User: My target is a PAS domain-containing protein from Pseudomonadota, possibly a single domain of it, and my binder is a 93-residue minibinder.

Target: MSIDERHEELRNRAEQVVNFSPQEIKNITPEEIQRLFYDLQVYQIELQMQNDELQKTQLELSQANNRYSFIYHCLPIGIVILDHLGFIEQINHAFAKMLGVKSALLVKKHFSKFIFEEDKNIFIQRFEPIFKSPEGKFMQLRLQNDSKVSPVLIQCNVYDESDNISSDTNLKQRKIVFSITDLSGITVGQ

Starting binder: SLPHYPRVIRRLQRITRRLARVVEVLVEELIAKEKGLGSVDPETKAQLEALLKELQEMKAADYDDFSENNYNIAMLQITVLIAFIQFLLEKIN

Here is the predicted structure of the unmutated complex.
Amino acid sequence: MSIDERHEELRNRAEQVVNFSPQEIKNITPEEIQRLFYDLQVYQIELQMQNDELQKTQLELSQANNRYSFIYHCLPIGIVILDHLGFIEQINHAFAKMLGVKSALLVKKHFSKFIFEEDKNIFIQRFEPIFKSPEGKFMQLRLQNDSKVSPVLIQCNVYDESDNISSDTNLKQRKIVFSITDLSGITVGQ
Amino acid sequence: SLPHYPRVIRRLQRITRRLARVVEVLVEELIAKEKGLGSVDPETKAQLEALLKELQEMKAADYDDFSENNYNIAMLQITVLIAFIQFLLEKIN
């Protein structure tokens, strides 16, 4: 029974008490008074227990959502979702920060535009094989914006739509996710 | 979490326990009155009036830190207890 149904039941008990006619009040026995009060105590306790459970569930959902948002947007691992042609469909904040470019300027662009010129052929040659079978595949290459060249490790996986809240699963095309780790702080084995 | 809601609920629980004791006494007094063996003690009525006043003060208070749901549940409980005590006072009269 929902909280709203419990509220209605408790309200109905109050209305039953208030709506008694003077004759009905006169006819209520002392034993019935005890029973009415006992019933109100039971409903009061149950109403509070259900409200406590609702609040606990809401808090747990909020905490899980905050944790997901933190992981997606704040960790230093770039996340890029690509279509079958290599165009960027979605990124996290870490990737935008890694390039020093606003997210809006990255979406719908081809991923190769952000690869250092001498490394573009690595991506172009490997993309189609990786897209067909992405798990376990990786690339080490350099990303570039106007003034910054950053060595990165790109790890590839299938983008699983079951992890998303999606409005139209019947039209979904297969996509790939890149997990991008900045290597510029690593000097050993360069 | 809502820091003041648990306090209000604990106060309502204490009021309900006090009312339970008053109701037990009142029921015995009403049974005895029906048998011609006494009347309702004025102290019993005074205790009901004191509980009613406390609940009316709680109903009128300002609860700025409550969620809408917590506020509605607290007010419903207060209103039901007020209605029940008013019924008891009418029964005594």
């Amino acid at each position: 029974m929902s909280i709203d149904e419990r509220h209605e039941e408790l309200r109905n008990r109050a209305e039953q008490v208030v709506n008694f006619s003077p004759q009905e009040i006169k006819n209520i026995t002392p034993e019935e008074i005890q029973r009415l009060f006992y019933d109100l105590q039971v409903y009061q306790i149950e109403l509070q227990m259900q409200n406590d459970e609702l609040q606990k569930t809401q808090l747990e959902l909020s905490q899980a959502n905050n944790r997901y948002s933190f992981i997606y947007h704040c960790l230093p691992i770039g996340i890029v979702i690509l279509d079958h042609l290599g165009f960027i469909e979605q990124i996290n904040h870490a990737f935008a920060k890694m390039l020093g470019v606003k997210s809006a300027l990255l979406v719908k662009k081809h991923f190769s535009k952000f690869i250092f010129e001498e490394d573009k052929n690595i991506f172009i040659q490997r993309f189609e094989p990786i897209f067909k079978s992405p798990e376990g595949k990786f690339m080490q290459l350099r990303l570039q914006n106007d003034s910054k060249v950053s060595p990165v490790l790109i790890q590839c996986n299938v983008y699983d739509e079951s992890d998303n809240i999606s409005s139209d699963t019947n039209l979904k095309q297969r996509k790939i996710v890149f997990s991008i780790t900045d290597l510029s702080g690593i000097t050993v084995g360069q | 979490s809502l820091p003041h809601y648990p306090r209000v609920i604990r106060r309502l629980q204490r009021i309900t326990r006090r009312l339970a004791r008053v109701v037990e006494v009142l029921v015995e007094e009403l049974i005895a009155k029906e048998k011609g063996l006494g009347s309702v003690d004025p102290e019993t009525k005074a205790q009901l009036e004191a509980l009613l006043k406390e609940l009316q003060e709680m109903k009128a208070a300002d609860y700025d830190d409550f969620s809408e749901n917590n506020y509605n549940i607290a007010m419903l409980q207060i209103t039901v207890l007020i209605a029940f005590i008013q019924f008891l006072l009418e029964k005594i009269n």

What is the site like?

Advisor: It is mostly helical. The target offers a hydrophobic stretch including Ile25, Pro30, Ile33, Phe37 and Leu40, followed by a more polar one with Gln44, Gln48, Asn51 and Gln55. The binder lies against it with helices 1 and 3. Every structure and binding outcome here is computed, not measured. Each variant is built on the best design so far, called the template, and compared with it.

User: Is binding worse or better with binder Gln77 to Val?

Advisor: Worse, by prediction. Gln77, on helix 3, rests against target Gln44 and hydrogen-bonds to it. Valine cannot form that bond, which may explain the loss, but the variant has no reliable pose to inspect. The template stays.

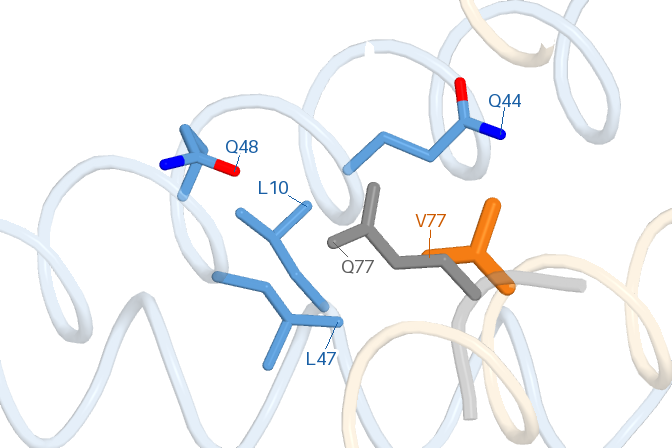
Binder Gln77 to Val, with the old side chain gray, the new one orange, and target residues including Gln44, Leu47 and Gln48 blue. Here and below, any dashes link polar atoms that lie close in one sampled model; the text follows the consensus of the predictions, so the two can differ.

User: Are Ala20 to Leu and Asn70 to Gln together expected to enhance or reduce affinity?

Advisor: They are expected to reduce it greatly. In the template, Ala20 on helix 1 sits against target Phe37, and Asn70 on helix 3 hydrogen-bonds to target Asn51 and Gln55. Longer side chains might fit poorly at either spot, but the variant cannot be placed with confidence, and neither mutation can be blamed alone. Both are dropped.

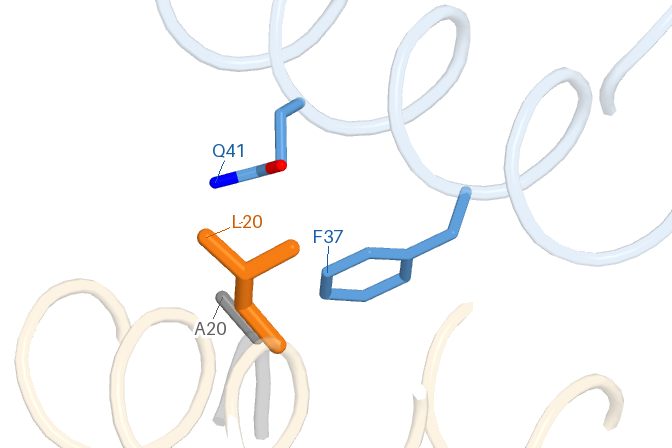
Binder Ala20 to Leu, with target Phe37 and Gln41.

User: If we change Ile73 to Thr, does the binder hold on any differently?

Advisor: Yes, it is predicted to hold on better. Ile73, on helix 3, touches target His7, Leu47 and Asn51, while threonine keeps Leu47 and Asn51. A smaller, partly polar side chain may suit this mixed surface. Other contacts rearrange too: binder Leu76 trades target His7 and Arg11 for Leu47, and binder Asn69 loses its hydrogen bond to target Asn51. This variant becomes the template.

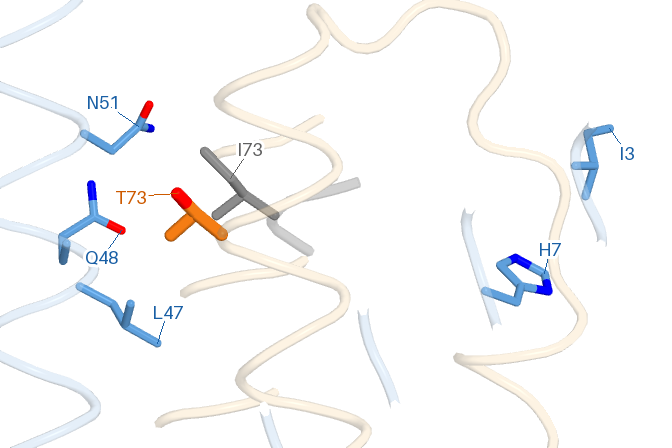
Binder Ile73 to Thr, with target His7, Leu47 and Asn51.

User: Is binding worse or better with Val23 to Arg?

Advisor: Predicted binding is worse. Val23, on helix 1, only grazes target Ile33 and Gln34. Arginine hydrogen-bonds to that Gln34, but the binder shifts, and its Tyr5 loses hydrogen bonds to target Gln48 and Asn51. The local gain seems to come at a cost farther along the helix, so Val23 stays.

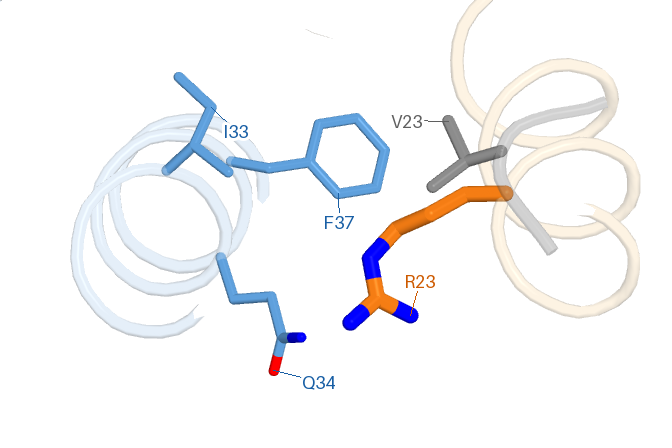
Binder Val23 to Arg, with target Ile33, Gln34 and Phe37.

User: Is Asn70 to His expected to be affinity-enhancing or affinity-reducing?

Advisor: It is expected to be reducing. Asn70 hydrogen-bonds to target Asn51 and Gln55, whereas histidine keeps only the Gln55 bond. Binder Thr73 also loses contact with target Asn51. The bulkier ring probably cannot bridge these amides as asparagine does, and it is not kept.

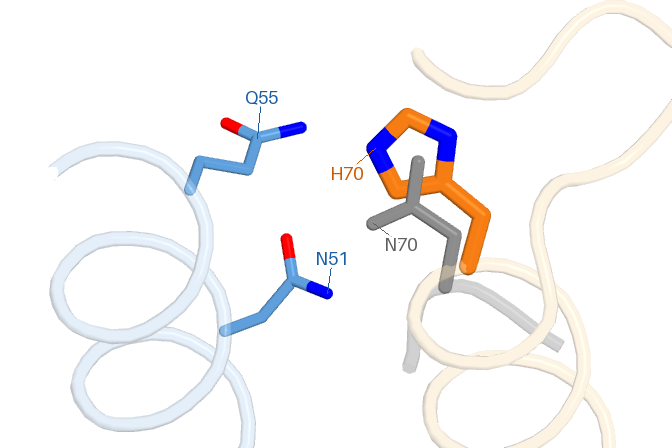
Binder Asn70 to His, with target Asn51 and Gln55.

User: If we swap in Thr16 to Gln, does the hold change?

Advisor: Not really; the modelled hold is about the same. Thr16, on helix 1, lies against target Phe37 and Gln41 and hydrogen-bonds to Gln44. Glutamine gives up the packing but keeps the bond, and binder Gln77 gains a backbone hydrogen bond with target Gln44. These changes may offset each other. The template keeps Thr16.

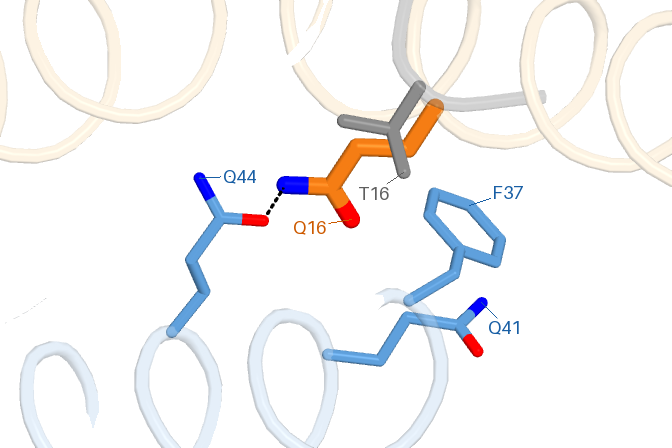
Binder Thr16 to Gln, with target Phe37, Gln41 and Gln44.

User: Does Leu30 to Gly make binding worse or better?

Advisor: Worse, in the prediction. Leu30, on helix 1, covers target Pro30, which glycine hardly reaches. Nearby, binder Val27 loses target Ile33. Removing the side chain probably loosens this hydrophobic patch, and glycine also tends to destabilize helices. Leu30 stays.

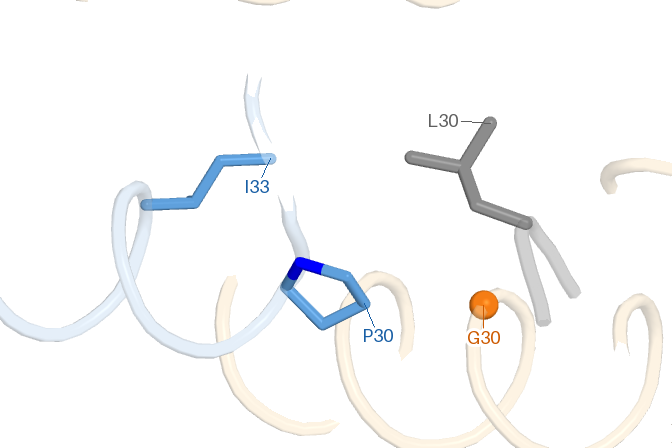
Binder Leu30 to Gly, with target Pro30 and Ile33.

User: Should we expect Leu12 to Ile with Leu76 to Thr to enhance or reduce affinity?

Advisor: The pair is expected to enhance it. On helix 1, Leu12 has no consistent target contact, and isoleucine only brushes target Gln44. On helix 3, Thr76 keeps leucine's contact with target Leu47 and adds Tyr43. The smaller side chain may fit better there, but the mutations come together, so neither gets sole credit. Both enter the template.

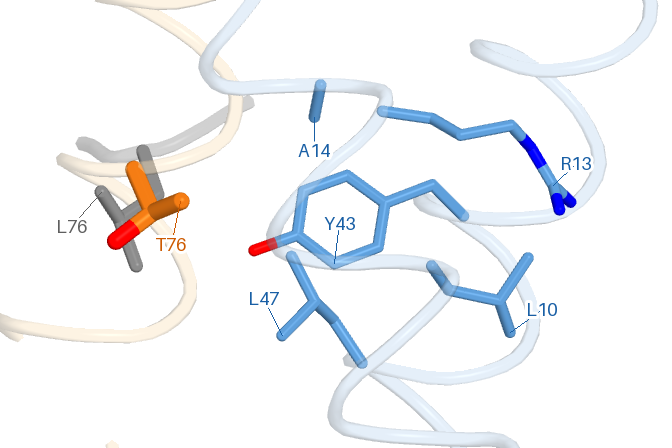
Binder Leu76 to Thr, with target Ala14, Tyr43 and Leu47.

User: With Val80 to Leu, does the binder hold the target any differently?

Advisor: Yes, the computed hold is better. Val80, on helix 3, contacts target Leu40, while leucine instead meets target Ala14, Glu15 and Tyr43. Its extra length plausibly fills the space between the target's helices, outweighing the contacts that binder Thr76 and Ala83 lose with target Tyr43 and Val18, respectively. Leu80 is carried forward.

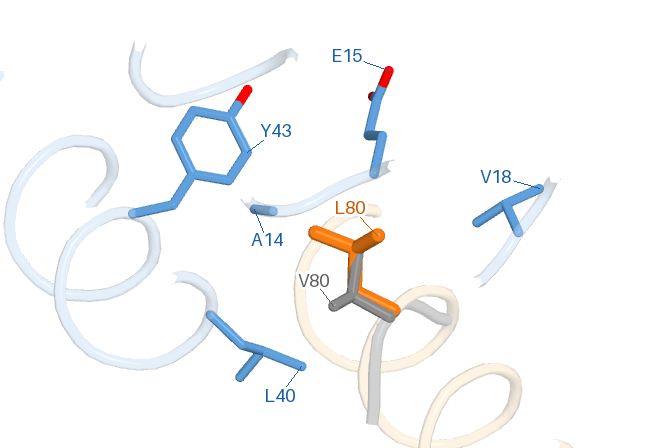
Binder Val80 to Leu, with target Ala14, Glu15, Leu40 and Tyr43.

User: Is binding worse or better with Phe87 to Pro?

Advisor: It is predicted to be worse. Phe87, on helix 3, nestles among target Val17, Phe20, Ile25, Ile28, Ile33 and Leu36. Proline touches only target Pro22 and Ile25, and binder Lys91 loses its hydrogen bond to the backbone of target Ile25. Proline likely underfills the pocket and may distort the helix as well. The template is unchanged.

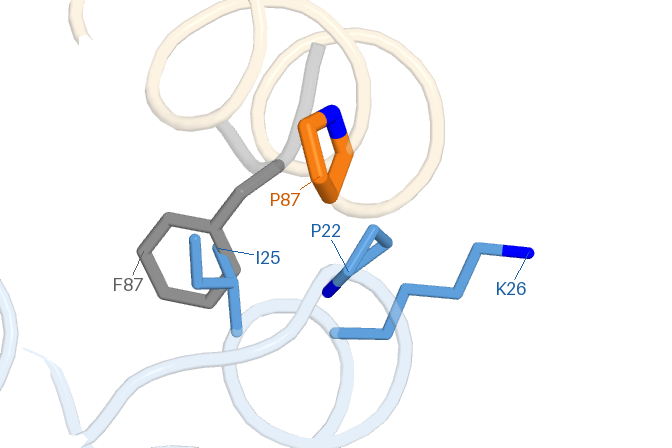
Binder Phe87 to Pro, with the old binder laid onto the new pose beside target Pro22, Ile25 and Lys26.

User: Is Val23 to Gln plus Leu88 to Trp expected to raise or lower affinity?

Advisor: It is expected to lower it sharply. In the current template, Val23 contacts target Phe37, and Leu88 on helix 3 contacts target Ile33. Glutamine scarcely reaches Phe37, and tryptophan finds no lasting partner. The binder moves, and its Val27 comes away from target Pro30 and Ile33. Added polarity, added bulk or both could be responsible. Neither mutation is kept.

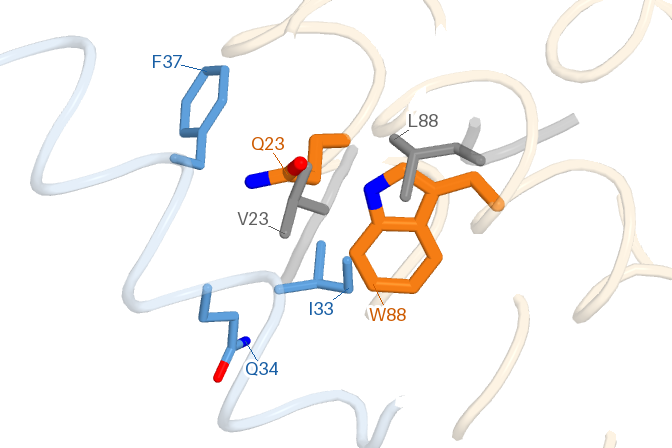
Binder Val23 to Gln and Leu88 to Trp, with target Ile33, Gln34 and Phe37.

User: If we swap in Phe87 to Ile, is the hold any different?

Advisor: Not really; it is predicted to be much as before. Isoleucine retains target Val17, Phe20 and Ile25 but loses Ile28, Ile33 and Leu36. Elsewhere, helix 1 loses some contacts and gains others, such as binder Ile9 against target Gln48. A smaller hydrophobic side chain seems adequate here if it is compatible with a helix. The template keeps Phe87.

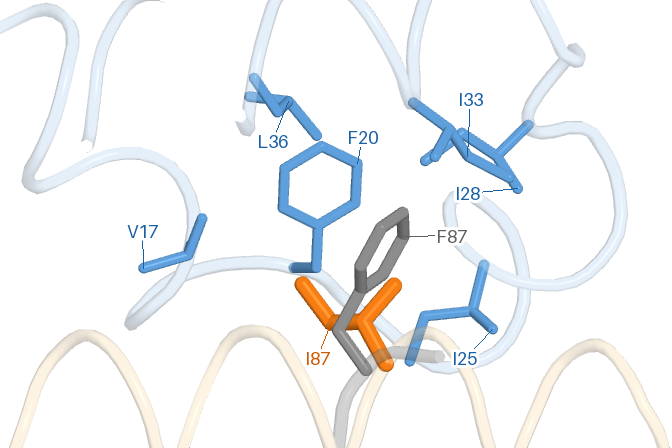
Binder Phe87 to Ile, with target Val17, Phe20, Ile25, Ile28, Ile33 and Leu36.

User: Does Asn70 to Asp make binding worse or better?

Advisor: Neither; predicted binding is about unchanged. Aspartate has nearly the shape of asparagine and keeps the hydrogen bonds to target Asn51 and Gln55. Taken with the histidine variant, this suggests that size and bonding geometry matter more here than staying neutral. Asn70 remains.

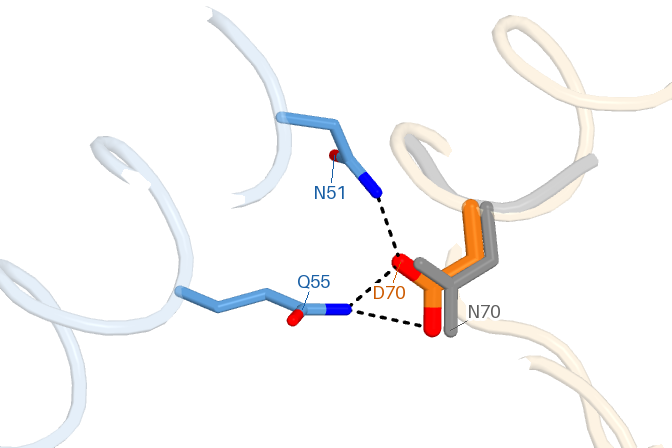
Binder Asn70 to Asp, with target Asn51 and Gln55.

User: Is Lys91 to Tyr expected to be affinity-enhancing or affinity-reducing?

Advisor: It is expected to be neither. Lys91, near the end of helix 3, touches target Ile25 and hydrogen-bonds to the target backbone at Ile25, Lys26 and Ile28. Tyrosine keeps the Ile28 bond and lays its ring against target Ile25, Ile28 and Ile33. Extra packing appears to compensate for the lost bonds. Lys91 stays.

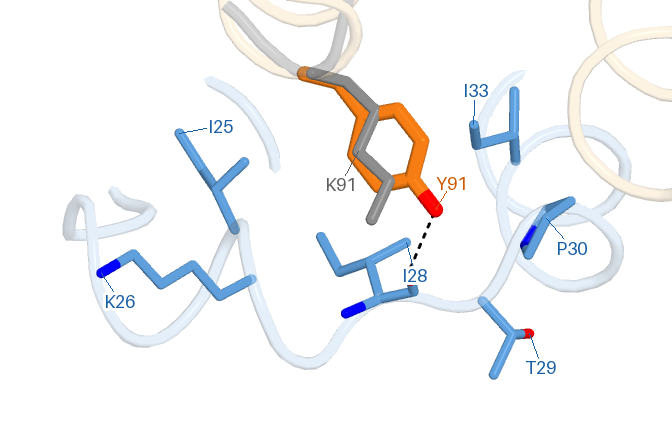
Binder Lys91 to Tyr, with target Ile25, Lys26, Ile28 and Ile33.

User: If we change Phe84 to Gln, does the binder hold on any differently?

Advisor: Yes, its predicted hold weakens. Phe84, on helix 3, sits among target Val17, Leu36, Phe37 and Leu40. Glutamine keeps only Phe37 and Leu40, and binder Leu81 loses target Leu40. A polar amide is probably a poor substitute for a broad ring in this hydrophobic patch. The mutation is dropped.

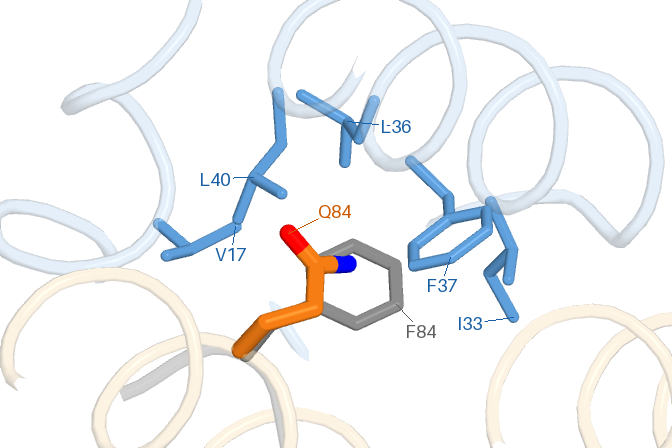
Binder Phe84 to Gln, with target Val17, Leu36, Phe37 and Leu40.

User: Is binding worse or better with Phe84 to Leu?

Advisor: Far worse, by prediction. Leucine keeps target Val17, Phe37 and Leu40 but loses Leu36. Binder Leu81 again loses target Leu40, and binder Phe87 loses target Ile33. Hydrophobicity alone seems insufficient, which points to the ring's size and shape. The contacts do not explain why leucine fares worse than glutamine. Phe84 stays.

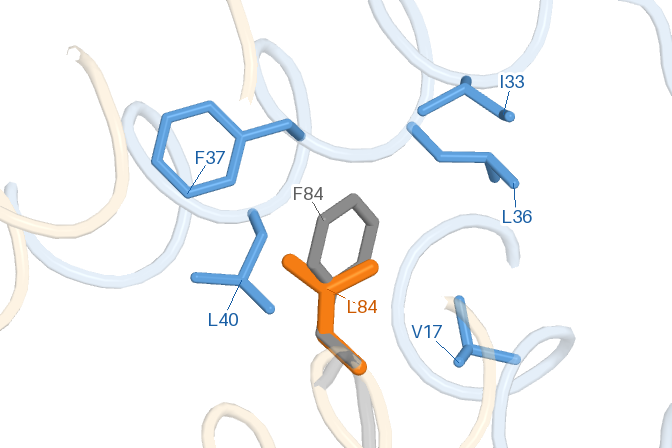
Binder Phe84 to Leu, with target Val17, Ile33, Leu36, Phe37 and Leu40.

User: Which design comes out best overall?

Advisor: The template carrying Leu12 to Ile, Ile73 to Thr, Leu76 to Thr and Val80 to Leu. It is predicted to bind far better than the start, and its interface is modelled with confidence.

Final binder: SLPHYPRVIRRIQRITRRLARVVEVLVEELIAKEKGLGSVDPETKAQLEALLKELQEMKAADYDDFSENNYNTAMTQITLLIAFIQFLLEKIN

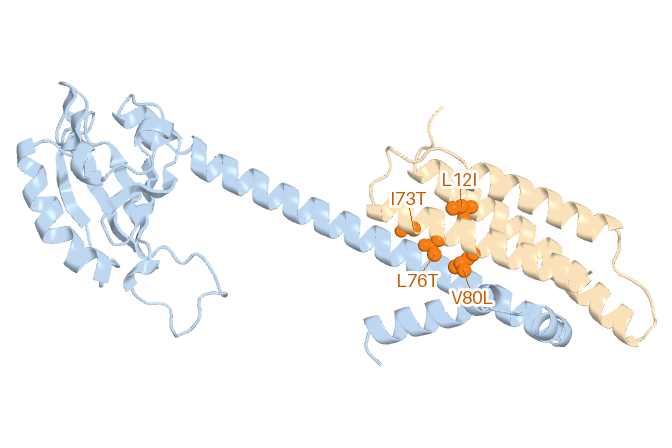
The whole final complex, with the target pale blue, the binder pale orange, and side chains that differ from the start as orange spheres.

User: What does this target want from a binder?

Advisor: The predictions favor a hydrophobic core on binder helix 3: phenylalanine at 84 against target Val17, Leu36, Phe37 and Leu40, leucine at 80 reaching target Ala14 and Tyr43, and phenylalanine or isoleucine at 87. On helix 1, they favor keeping nonpolar Val23 and Leu30 against target Phe37 and Pro30.

Toward the polar end, they favor threonine at binder position 73, threonine at 76 (seen only alongside Ile12), asparagine or aspartate at 70 to bridge target Asn51 and Gln55, and glutamine at 77 to bond with target Gln44. Binder position 16 accepts threonine or glutamine, and at the opposite end, 91 accepts lysine or tyrosine.

They disfavor glutamine or leucine at binder position 84, proline at 87, glycine at 30, histidine at 70, valine at 77 and arginine at 23, as well as Leu20 paired with Gln70 and Gln23 paired with Trp88.